# Changing a minibinder against a cyclophilin-like domain

The surface this binder covers is made mostly of loops and stretches of strand, with exposed aromatic rings, several prolines and a few charged side chains. It belongs to a cyclophilin-like domain-containing protein from Corynebacterium glyciniphilum.

Target sequence: MNCRRLLITIDGNEYAAELQDNPCAVALKNELPVTLTFQDFGGQEVLAEAPKKLPMSGMPASAGASPGDIGYYSPTGSIVFYYASVSPFPGIARLGHFTEDVSFLASTRENLEVTISLAE

Starting binder, 93 residues: DLRDRRVEYAIEVAVELLEEDGDVEEAVELEANVTDDEDFGQLVVQVRGRFLKNGDSSVPYEFDFVIDPDNIVSVRYRDDDRRSSSYYTFRLR

Folding the sequences together gives this model.
Amino acid sequence: MNCRRLLITIDGNEYAAELQDNPCAVALKNELPVTLTFQDFGGQEVLAEAPKKLPMSGMPASAGASPGDIGYYSPTGSIVFYYASVSPFPGIARLGHFTEDVSFLASTRENLEVTISLAE
Amino acid sequence: DLRDRRVEYAIEVAVELLEEDGDVEEAVELEANVTDDEDFGQLVVQVRGRFLKNGDSSVPYEFDFVIDPDNIVSVRYRDDDRRSSSYYTFRLR
Repeated sequence: MNCRRLLITIDGNEYAAELQDNPCAVALKNELPVTLTFQDFGGQEVLAEAPKKLPMSGMPASAGASPGDIGYYSPTGSIVFYYASVSPFPGIARLGHFTEDVSFLASTRENLEVTISLAE
Repeated sequence: DLRDRRVEYAIEVAVELLEEDGDVEEAVELEANVTDDEDFGQLVVQVRGRFLKNGDSSVPYEFDFVIDPDNIVSVRYRDDDRRSSSYYTFRLR
């Protein structure tokens, strides 16, 4: 209902995204802005450790993801940008999605400097 | 100790899964880290290691095991050299 718009800067380029209105996403919103270094994982996503553990209470125990989704992976406490489809796995929380094409993430070979902030 | 047995089992499964890949023969180094995830009553076991590939060189692997209160284990592992991931689910005996 009350989706929040994000501005996500990746290596100096700005991308629009939306944040869902769920307990985990609200907790992330309260930590913004954050600047983190994202690394590739398994040819499907880039991720960075969140500044603090986010709550999973009220979230589904498992979730999958689609290209462009933004998630949180509770086992490692990581914020995740997905660029491939991921089958449902325990501890994945869907937090939002990019509203722009981010398929370039699949070509990432080095760490990414990422700032996540609320877009007014 | 049930936690110790779960870690040992996770390592055994990790080795077995890598041997099924056909390129990987034996573990050279393994480390395991165990965390309770109290939000869902799950045990999280992270296994990191290096494995011999074709008998000559070692490659890094990392496993996440998530064990439910029902003893269902969800496993994903990644090979940073190949940029690939694999997923498995099974029940503890």

All structures and binding effects here are computed predictions and should not be taken for experimental results.

The binder meets the target with its strands and loops. Binder Val66, Ser74, Arg76 and Tyr87 gather around target Phe89, while binder Phe40 lies against target Met56, Pro60 and Ala61. Each variant is built on, and compared with, the working design, meaning the best design so far.

## D37G/R78I/Y87R

Binder Asp37 grazes target Ser74, binder Arg78 rests on target Phe41, and binder Tyr87 hydrogen-bonds to target Gln44 while touching Phe89. Variant D37G/R78I/Y87R behaves in the prediction as a severely compromised binder. No reliable bound arrangement emerges, so the loss cannot be traced to any one change.

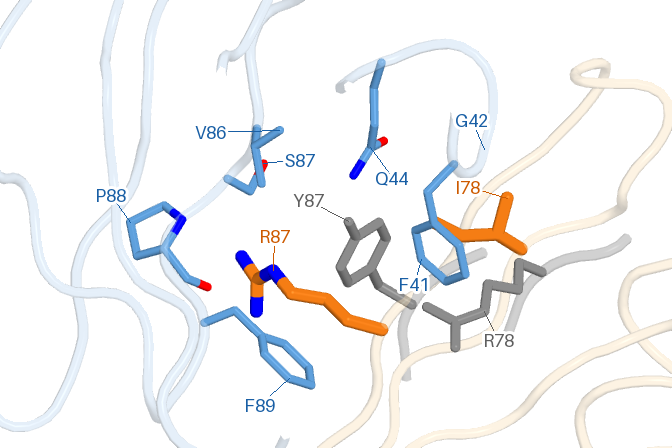
Y87R and R78I near target Phe41, Gln44 and Phe89, with old side chains gray, new ones orange and target residues blue. Throughout, dashed lines are the polar contacts of just the one model drawn; the text counts only contacts that most of the models share.

## R83E

Binder Arg83, in a loop, forms a salt bridge with target Asp40 and a hydrogen bond to target Tyr83. Introduced into this binder, R83E is a predicted setback for binding. The new contacts are uncertain, but glutamate would plausibly be repelled by the aspartate that attracts arginine.

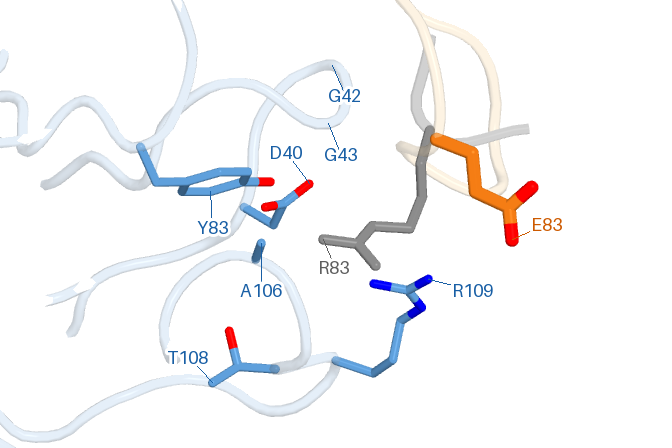
R83E beside target Asp40, Tyr83 and Arg109.

## S85I

Binder Ser85, in the same loop, hydrogen-bonds to the backbone of target Gly42. In this model, S85I appears to leave the binder better at binding the target, and it enters the working design. Isoleucine lies against target Phe41, Gly42 and Gln44, and binder Gln46 gains a hydrogen bond to the backbone of target Pro75. The added nonpolar contact probably outweighs the lost serine bond.

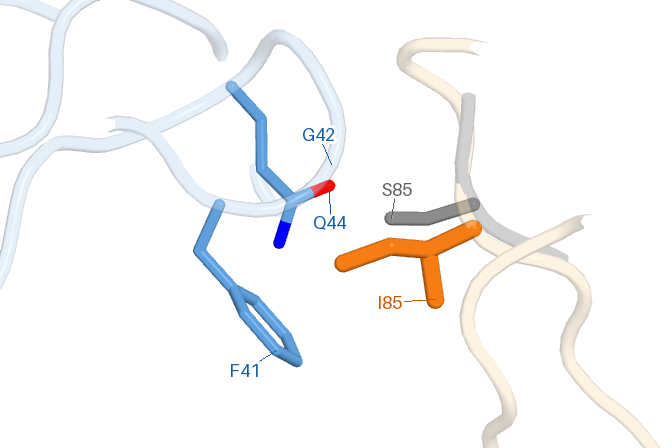
S85I with target Phe41, Gly42 and Gln44.

## R83M

Binder Arg83 still engages target Asp40 and Tyr83, and now touches target Gly43 and sits near the like-charged target Arg109. Carrying R83M, the modelled complex appears far less stable than with the working design. Methionine only skims target Gly42, Gly43 and Arg109, and binder Gln46 loses its hydrogen bond. Any relief from repulsion seems too small to repay the lost polar contacts.

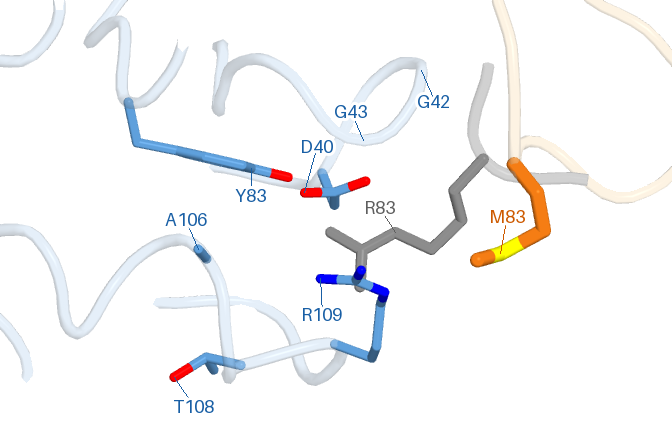
R83M among target Asp40, Gly43, Tyr83 and Arg109.

## S74D

Binder Ser74, on strand 4, sits against target Phe89 and Pro90. If S74D is engineered into this binder, the target is expected to find it a looser partner. Aspartate keeps those contacts, but binder Asp39 leaves target Ser57 and binder Gln46 loses its hydrogen bond. A carboxylate is probably costly to strip of water beside nonpolar rings.

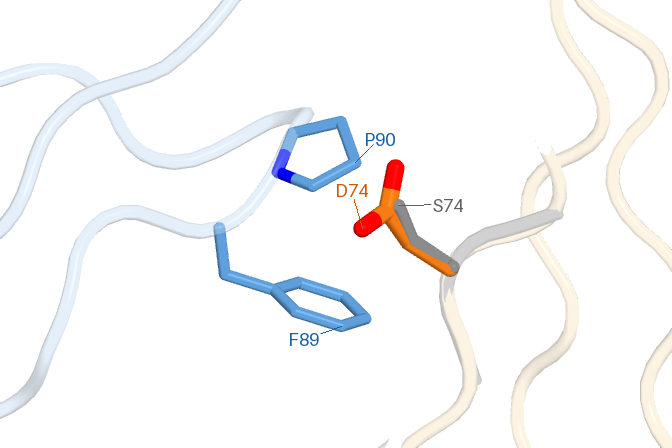
S74D next to target Phe89 and Pro90.

## Q42E/V44K/R78Y

On strand 2, binder Gln42 brushes target Ala61 and Pro90, and binder Val44 contacts target Pro75. Binder Arg78 leans on target Phe41. As a variant of the working design, Q42E/V44K/R78Y is predicted to be a much weaker binder. It cannot be placed reliably on the target. Lysine at a nonpolar contact is one possible cause, though nothing isolates it.

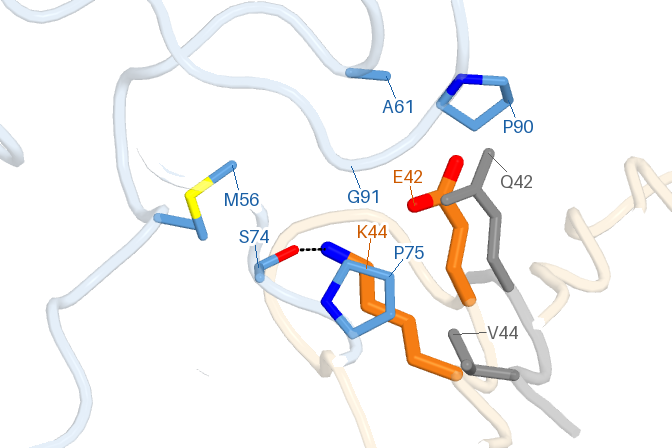
V44K and Q42E near target Ala61, Pro75 and Pro90.

## S74Y/V75M/R76L

Along strand 4, binder Ser74 meets target Phe89 and Pro90, and binder Val75 just reaches Phe89. Binder Arg76 lies among target Phe41, Tyr73 and Phe89, hydrogen-bonding to the tyrosine. Variant S74Y/V75M/R76L behaves as a badly compromised binder in the model. No dependable complex results. Losing arginine's reach, or crowding by the new tyrosine, could be responsible.

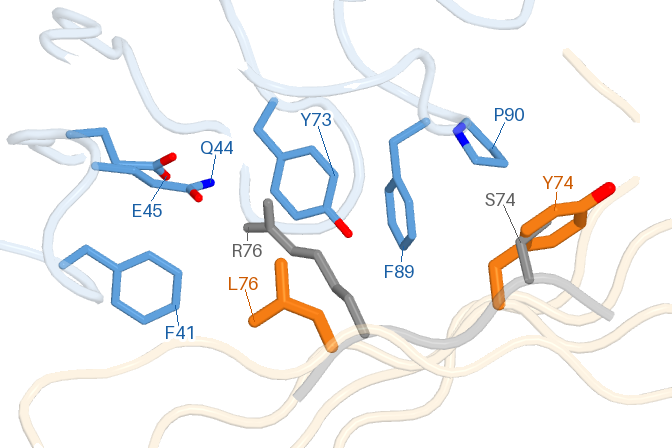
R76L and S74Y with target Phe41, Tyr73, Phe89 and Pro90.

## Q46L/S57K/Y87Q

Binder Gln46 hydrogen-bonds to the backbone of target Pro75, while binder Ser57 has no lasting target contact. Binder Tyr87, on strand 5, engages target Gln44 and Phe89. Introduced together, Q46L/S57K/Y87Q is a predicted improvement for binding, and all three changes are carried forward.

Binder Gln87 stays against target Phe89 and hydrogen-bonds to the backbone of target Pro88, and binder Val66 regains contact with Phe89. Binder Leu46 only grazes target Pro75 and Thr76, and binder Arg83 loses its salt bridge. A better fit around target Phe89 may explain the gain, but no single change can claim it.

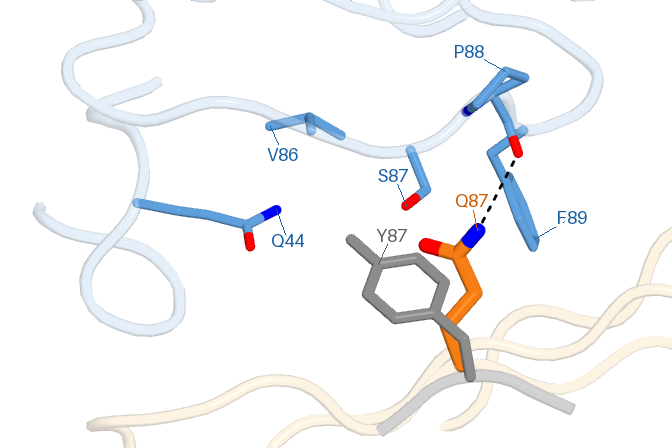
Y87Q beside target Gln44, Pro88 and Phe89.

## G22H

Binder Gly22 is a loop residue with no persistent target contact. In this model, G22H appears to leave the binder no better or worse at binding, and it is not kept. Histidine also stays clear of the target, which probably explains the indifference.

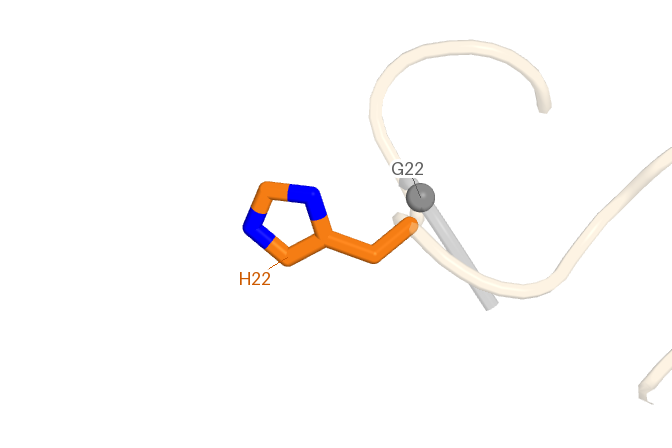
G22H, with no target residue near enough to draw.

## F40V/S74R/R78H

Binder Phe40 lies in a loop against target Met56, Met59, Pro60 and Ala61. Binder Ser74 touches target Phe89 and Pro90, and binder Arg78 touches target Phe41. Carrying F40V/S74R/R78H, the computed complex appears less stable than with the working design.

Binder Val40 loses touch with the target, whereas binder Arg74 and His78 keep their neighbours and binder Arg82 reaches target Phe41. Binder Arg74 also bonds to the backbone of target Pro88, as binder Gln87 ceases to. Removing the aromatic ring is a likely cause, though it is not tested alone.

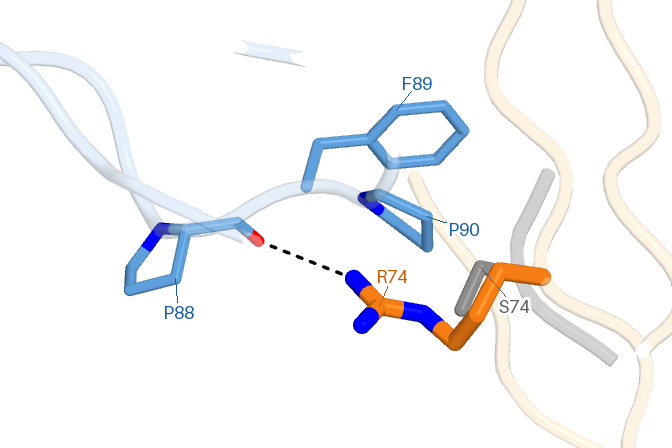
S74R with target Pro88, Phe89 and Pro90.

## V66R/I85V/Q87D

Binder Val66, on strand 3, covers target Phe89 and Pro90. Binder Ile85 contacts target Phe41, Gly42 and Gln44, and binder Gln87 engages target Pro88 and Phe89. With V66R/I85V/Q87D engineered in, the target is predicted to find the binder a far looser partner. The bound geometry is unresolved, but new charges around target Phe89 may suit that nonpolar patch poorly.

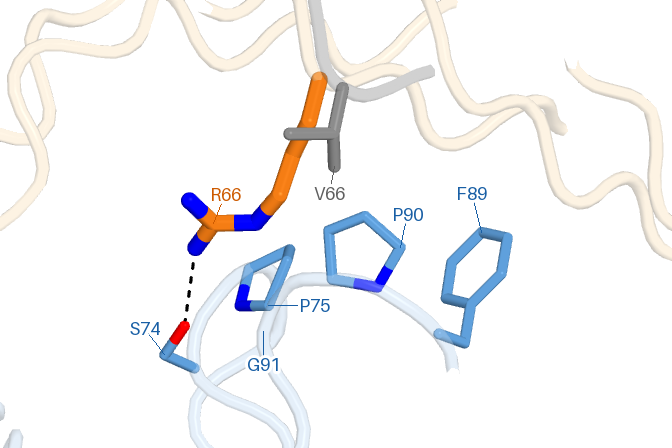
V66R near target Pro75, Phe89 and Pro90.

## V28L

Binder Val28, on strand 1, makes no sustained contact with the target. As a variant of the working design, V28L is computed to be about as effective a binder, and valine stays. Leucine does not engage the target either, so its extra carbon presumably adds nothing to the interface.

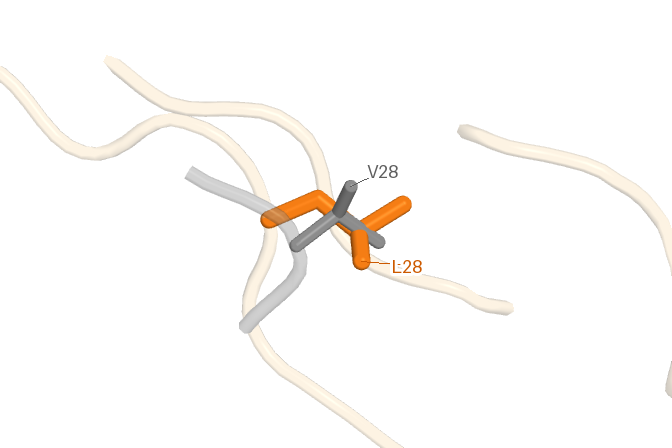
V28L, with no target residue within drawing distance.

## V44I

Binder Val44 rests on target Pro75. Variant V44I behaves in the prediction as roughly equivalent to the working design and is not adopted here. Isoleucine keeps the proline contact, and binder Leu46 settles against target Thr76. The site seems to accept either branched nonpolar side chain.

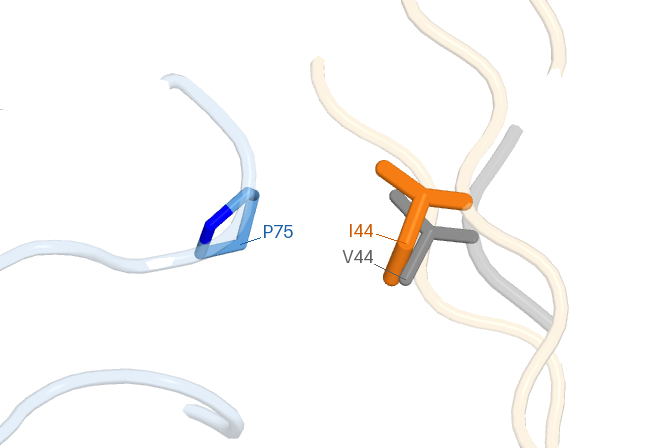
V44I beside target Pro75.

## D4E/Q42W/V44I

Binder Asp4, in helix 1, has no regular target contact. Binder Gln42 lightly touches target Pro90, and binder Val44 meets target Pro75. Introduced into this binder, D4E/Q42W/V44I is a modelled improvement for binding and becomes the working design.

Binder Trp42 spreads across target Ala61, Pro90 and Gly91, while binder Ile44 stays on target Pro75. Elsewhere, binder Asp39 hydrogen-bonds to the backbone of target Met56, binder Leu46 contacts target Thr76, and binder Arg83 recovers its salt bridge. Since V44I alone is neutral and binder Glu4 is off the interface, the broad tryptophan ring is the likeliest contributor, although the changes may cooperate.

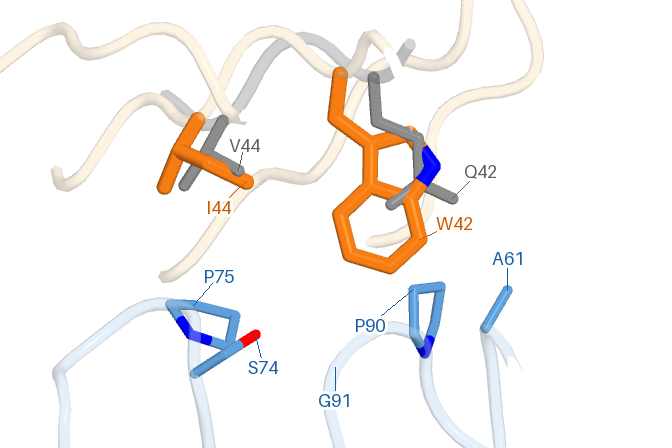
Q42W and V44I with target Ala61, Pro75, Pro90 and Gly91.

## R48S/V66K/I85Y

Binder Arg48 skims target Thr76, binder Val66 covers target Phe89 and Pro90, and binder Ile85 meets target Phe41, Gly42 and Gln44. In this model, R48S/V66K/I85Y appears to leave the binder much worse at binding.

Binder Ser48 makes no contact, but binder Tyr85 and Lys66 keep their neighbours, and the lysine adds target Pro75 and a hydrogen bond to target Tyr73. Meanwhile, binder Asp39 loses its backbone bond, binder Trp42 leaves target Ala61, and binder Leu46 leaves target Thr76. Burying a charge may cost more than the new contacts return. That would fit the variant containing V66R, though both also alter binder Ile85.

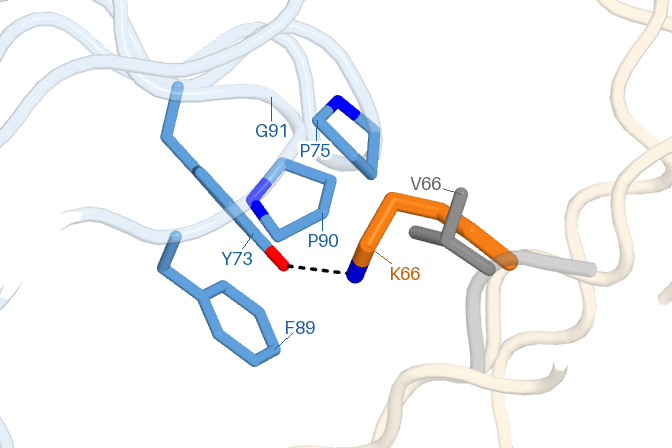
V66K among target Tyr73, Pro75, Phe89 and Pro90.

## R78K

Binder Arg78, on strand 4, lies against target Phe41. Carrying R78K, the predicted complex appears about as stable as with the working design, which keeps arginine. Lysine touches target Phe41 and Gly42, suggesting that its similarly long chain does the same job.

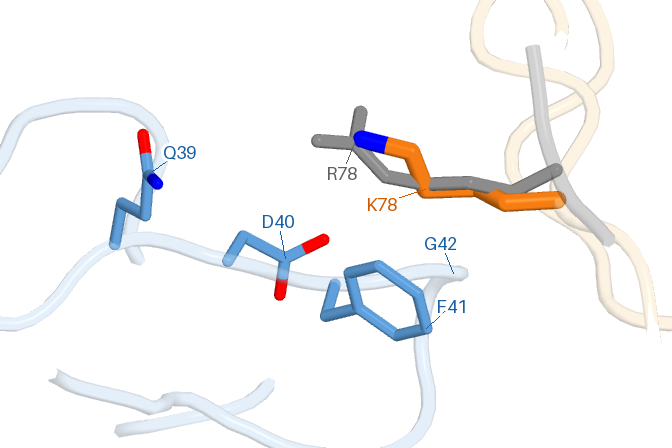
R78K next to target Phe41 and Gly42.

## R78A

This change removes most of the side chain with which binder Arg78 touches target Phe41. If R78A is engineered in, the target is expected to find the binder an essentially unchanged partner, so arginine again stays.

Alanine still reaches target Phe41. Binder Arg82 now touches that ring too and bonds to the backbone of target Asp40 and Gly42, while binder Arg83 loses its links to target Asp40 and Tyr83. These gains and losses may cancel.

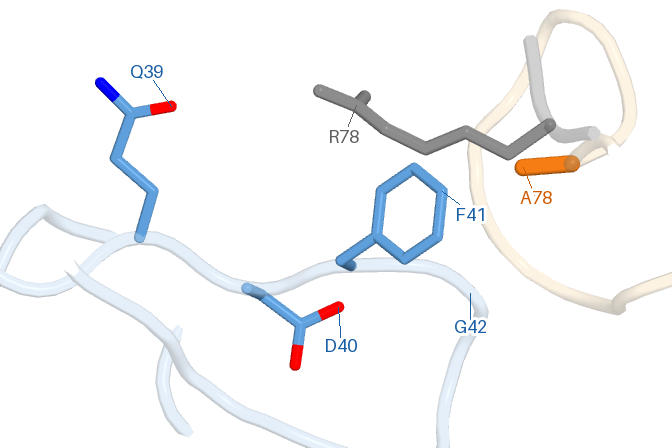
R78A near target Asp40, Phe41 and Gly42.

## R48M/S84D/Q87K

Binder Arg48 and Ser84 make glancing contact with target Thr76 and Gly42, respectively, and binder Gln87 rests on target Phe89. As a variant of the working design, R48M/S84D/Q87K is predicted to be a far weaker binder. There is no trustworthy bound structure to explain why, although a charge at binder position 87 is again involved.

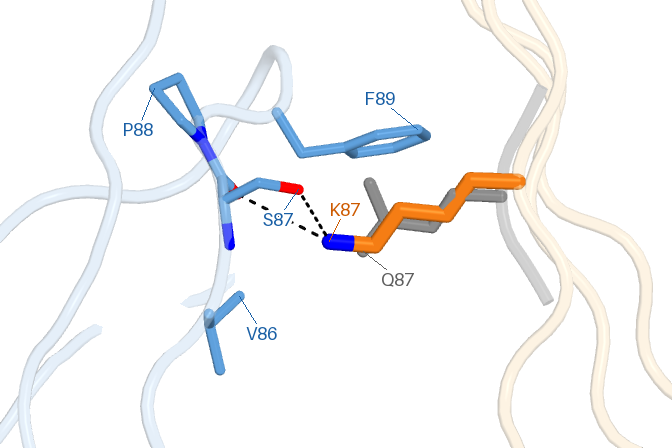
Q87K beside target Pro88 and Phe89.

## The resulting design

The best design overall comes from the D4E/Q42W/V44I variant and differs from the start by D4E/Q42W/V44I/Q46L/S57K/S85I/Y87Q. It is predicted to bind far better than the starting binder, and its interface is modelled with confidence.

Final sequence: DLRERRVEYAIEVAVELLEEDGDVEEAVELEANVTDDEDFGWLIVLVRGRFLKNGDKSVPYEFDFVIDPDNIVSVRYRDDDRRSISQYTFRLR

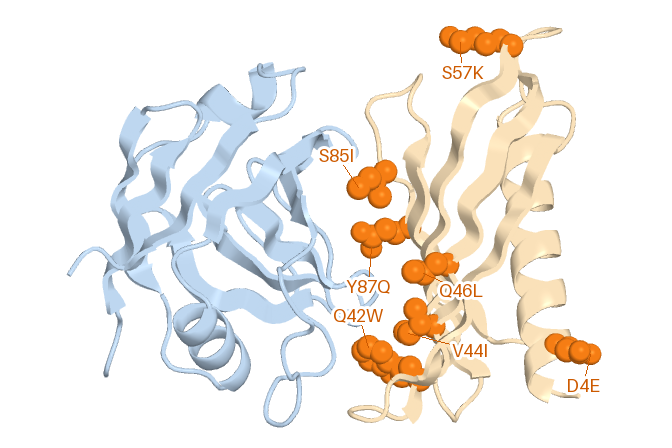
The whole final complex, with the target pale blue, the binder pale orange and side chains that differ from the start as orange spheres.

## What this target wants from a binder

The predictions favor nonpolar cover for the target's exposed rings. The clearest case is binder Ile85 at target Phe41, the only change that helps when made alone. The favored design also places aromatic binder Phe40 and Trp42 around target Ala61, with valine or isoleucine at binder position 44 against target Pro75. Uncharged binder Val66, Ser74 and Gln87 surround target Phe89.

Polar contacts accompany this packing. Binder Asp64 and Arg76 hydrogen-bond to target Tyr73, and the arginine pairs with target Glu45, though neither is changed alone. At binder position 83, the predictions favor arginine over glutamate or methionine, even though its salt bridge to target Asp40 can lapse without a net penalty. Binder position 78 is permissive, accepting lysine or alanine.

The predictions argue against new charges at binder positions 44, 66, 74 and 87, and against shrinking binder Phe40. Of these warnings, only aspartate at position 74 rests on an isolated change, and the others are inferred from combinations.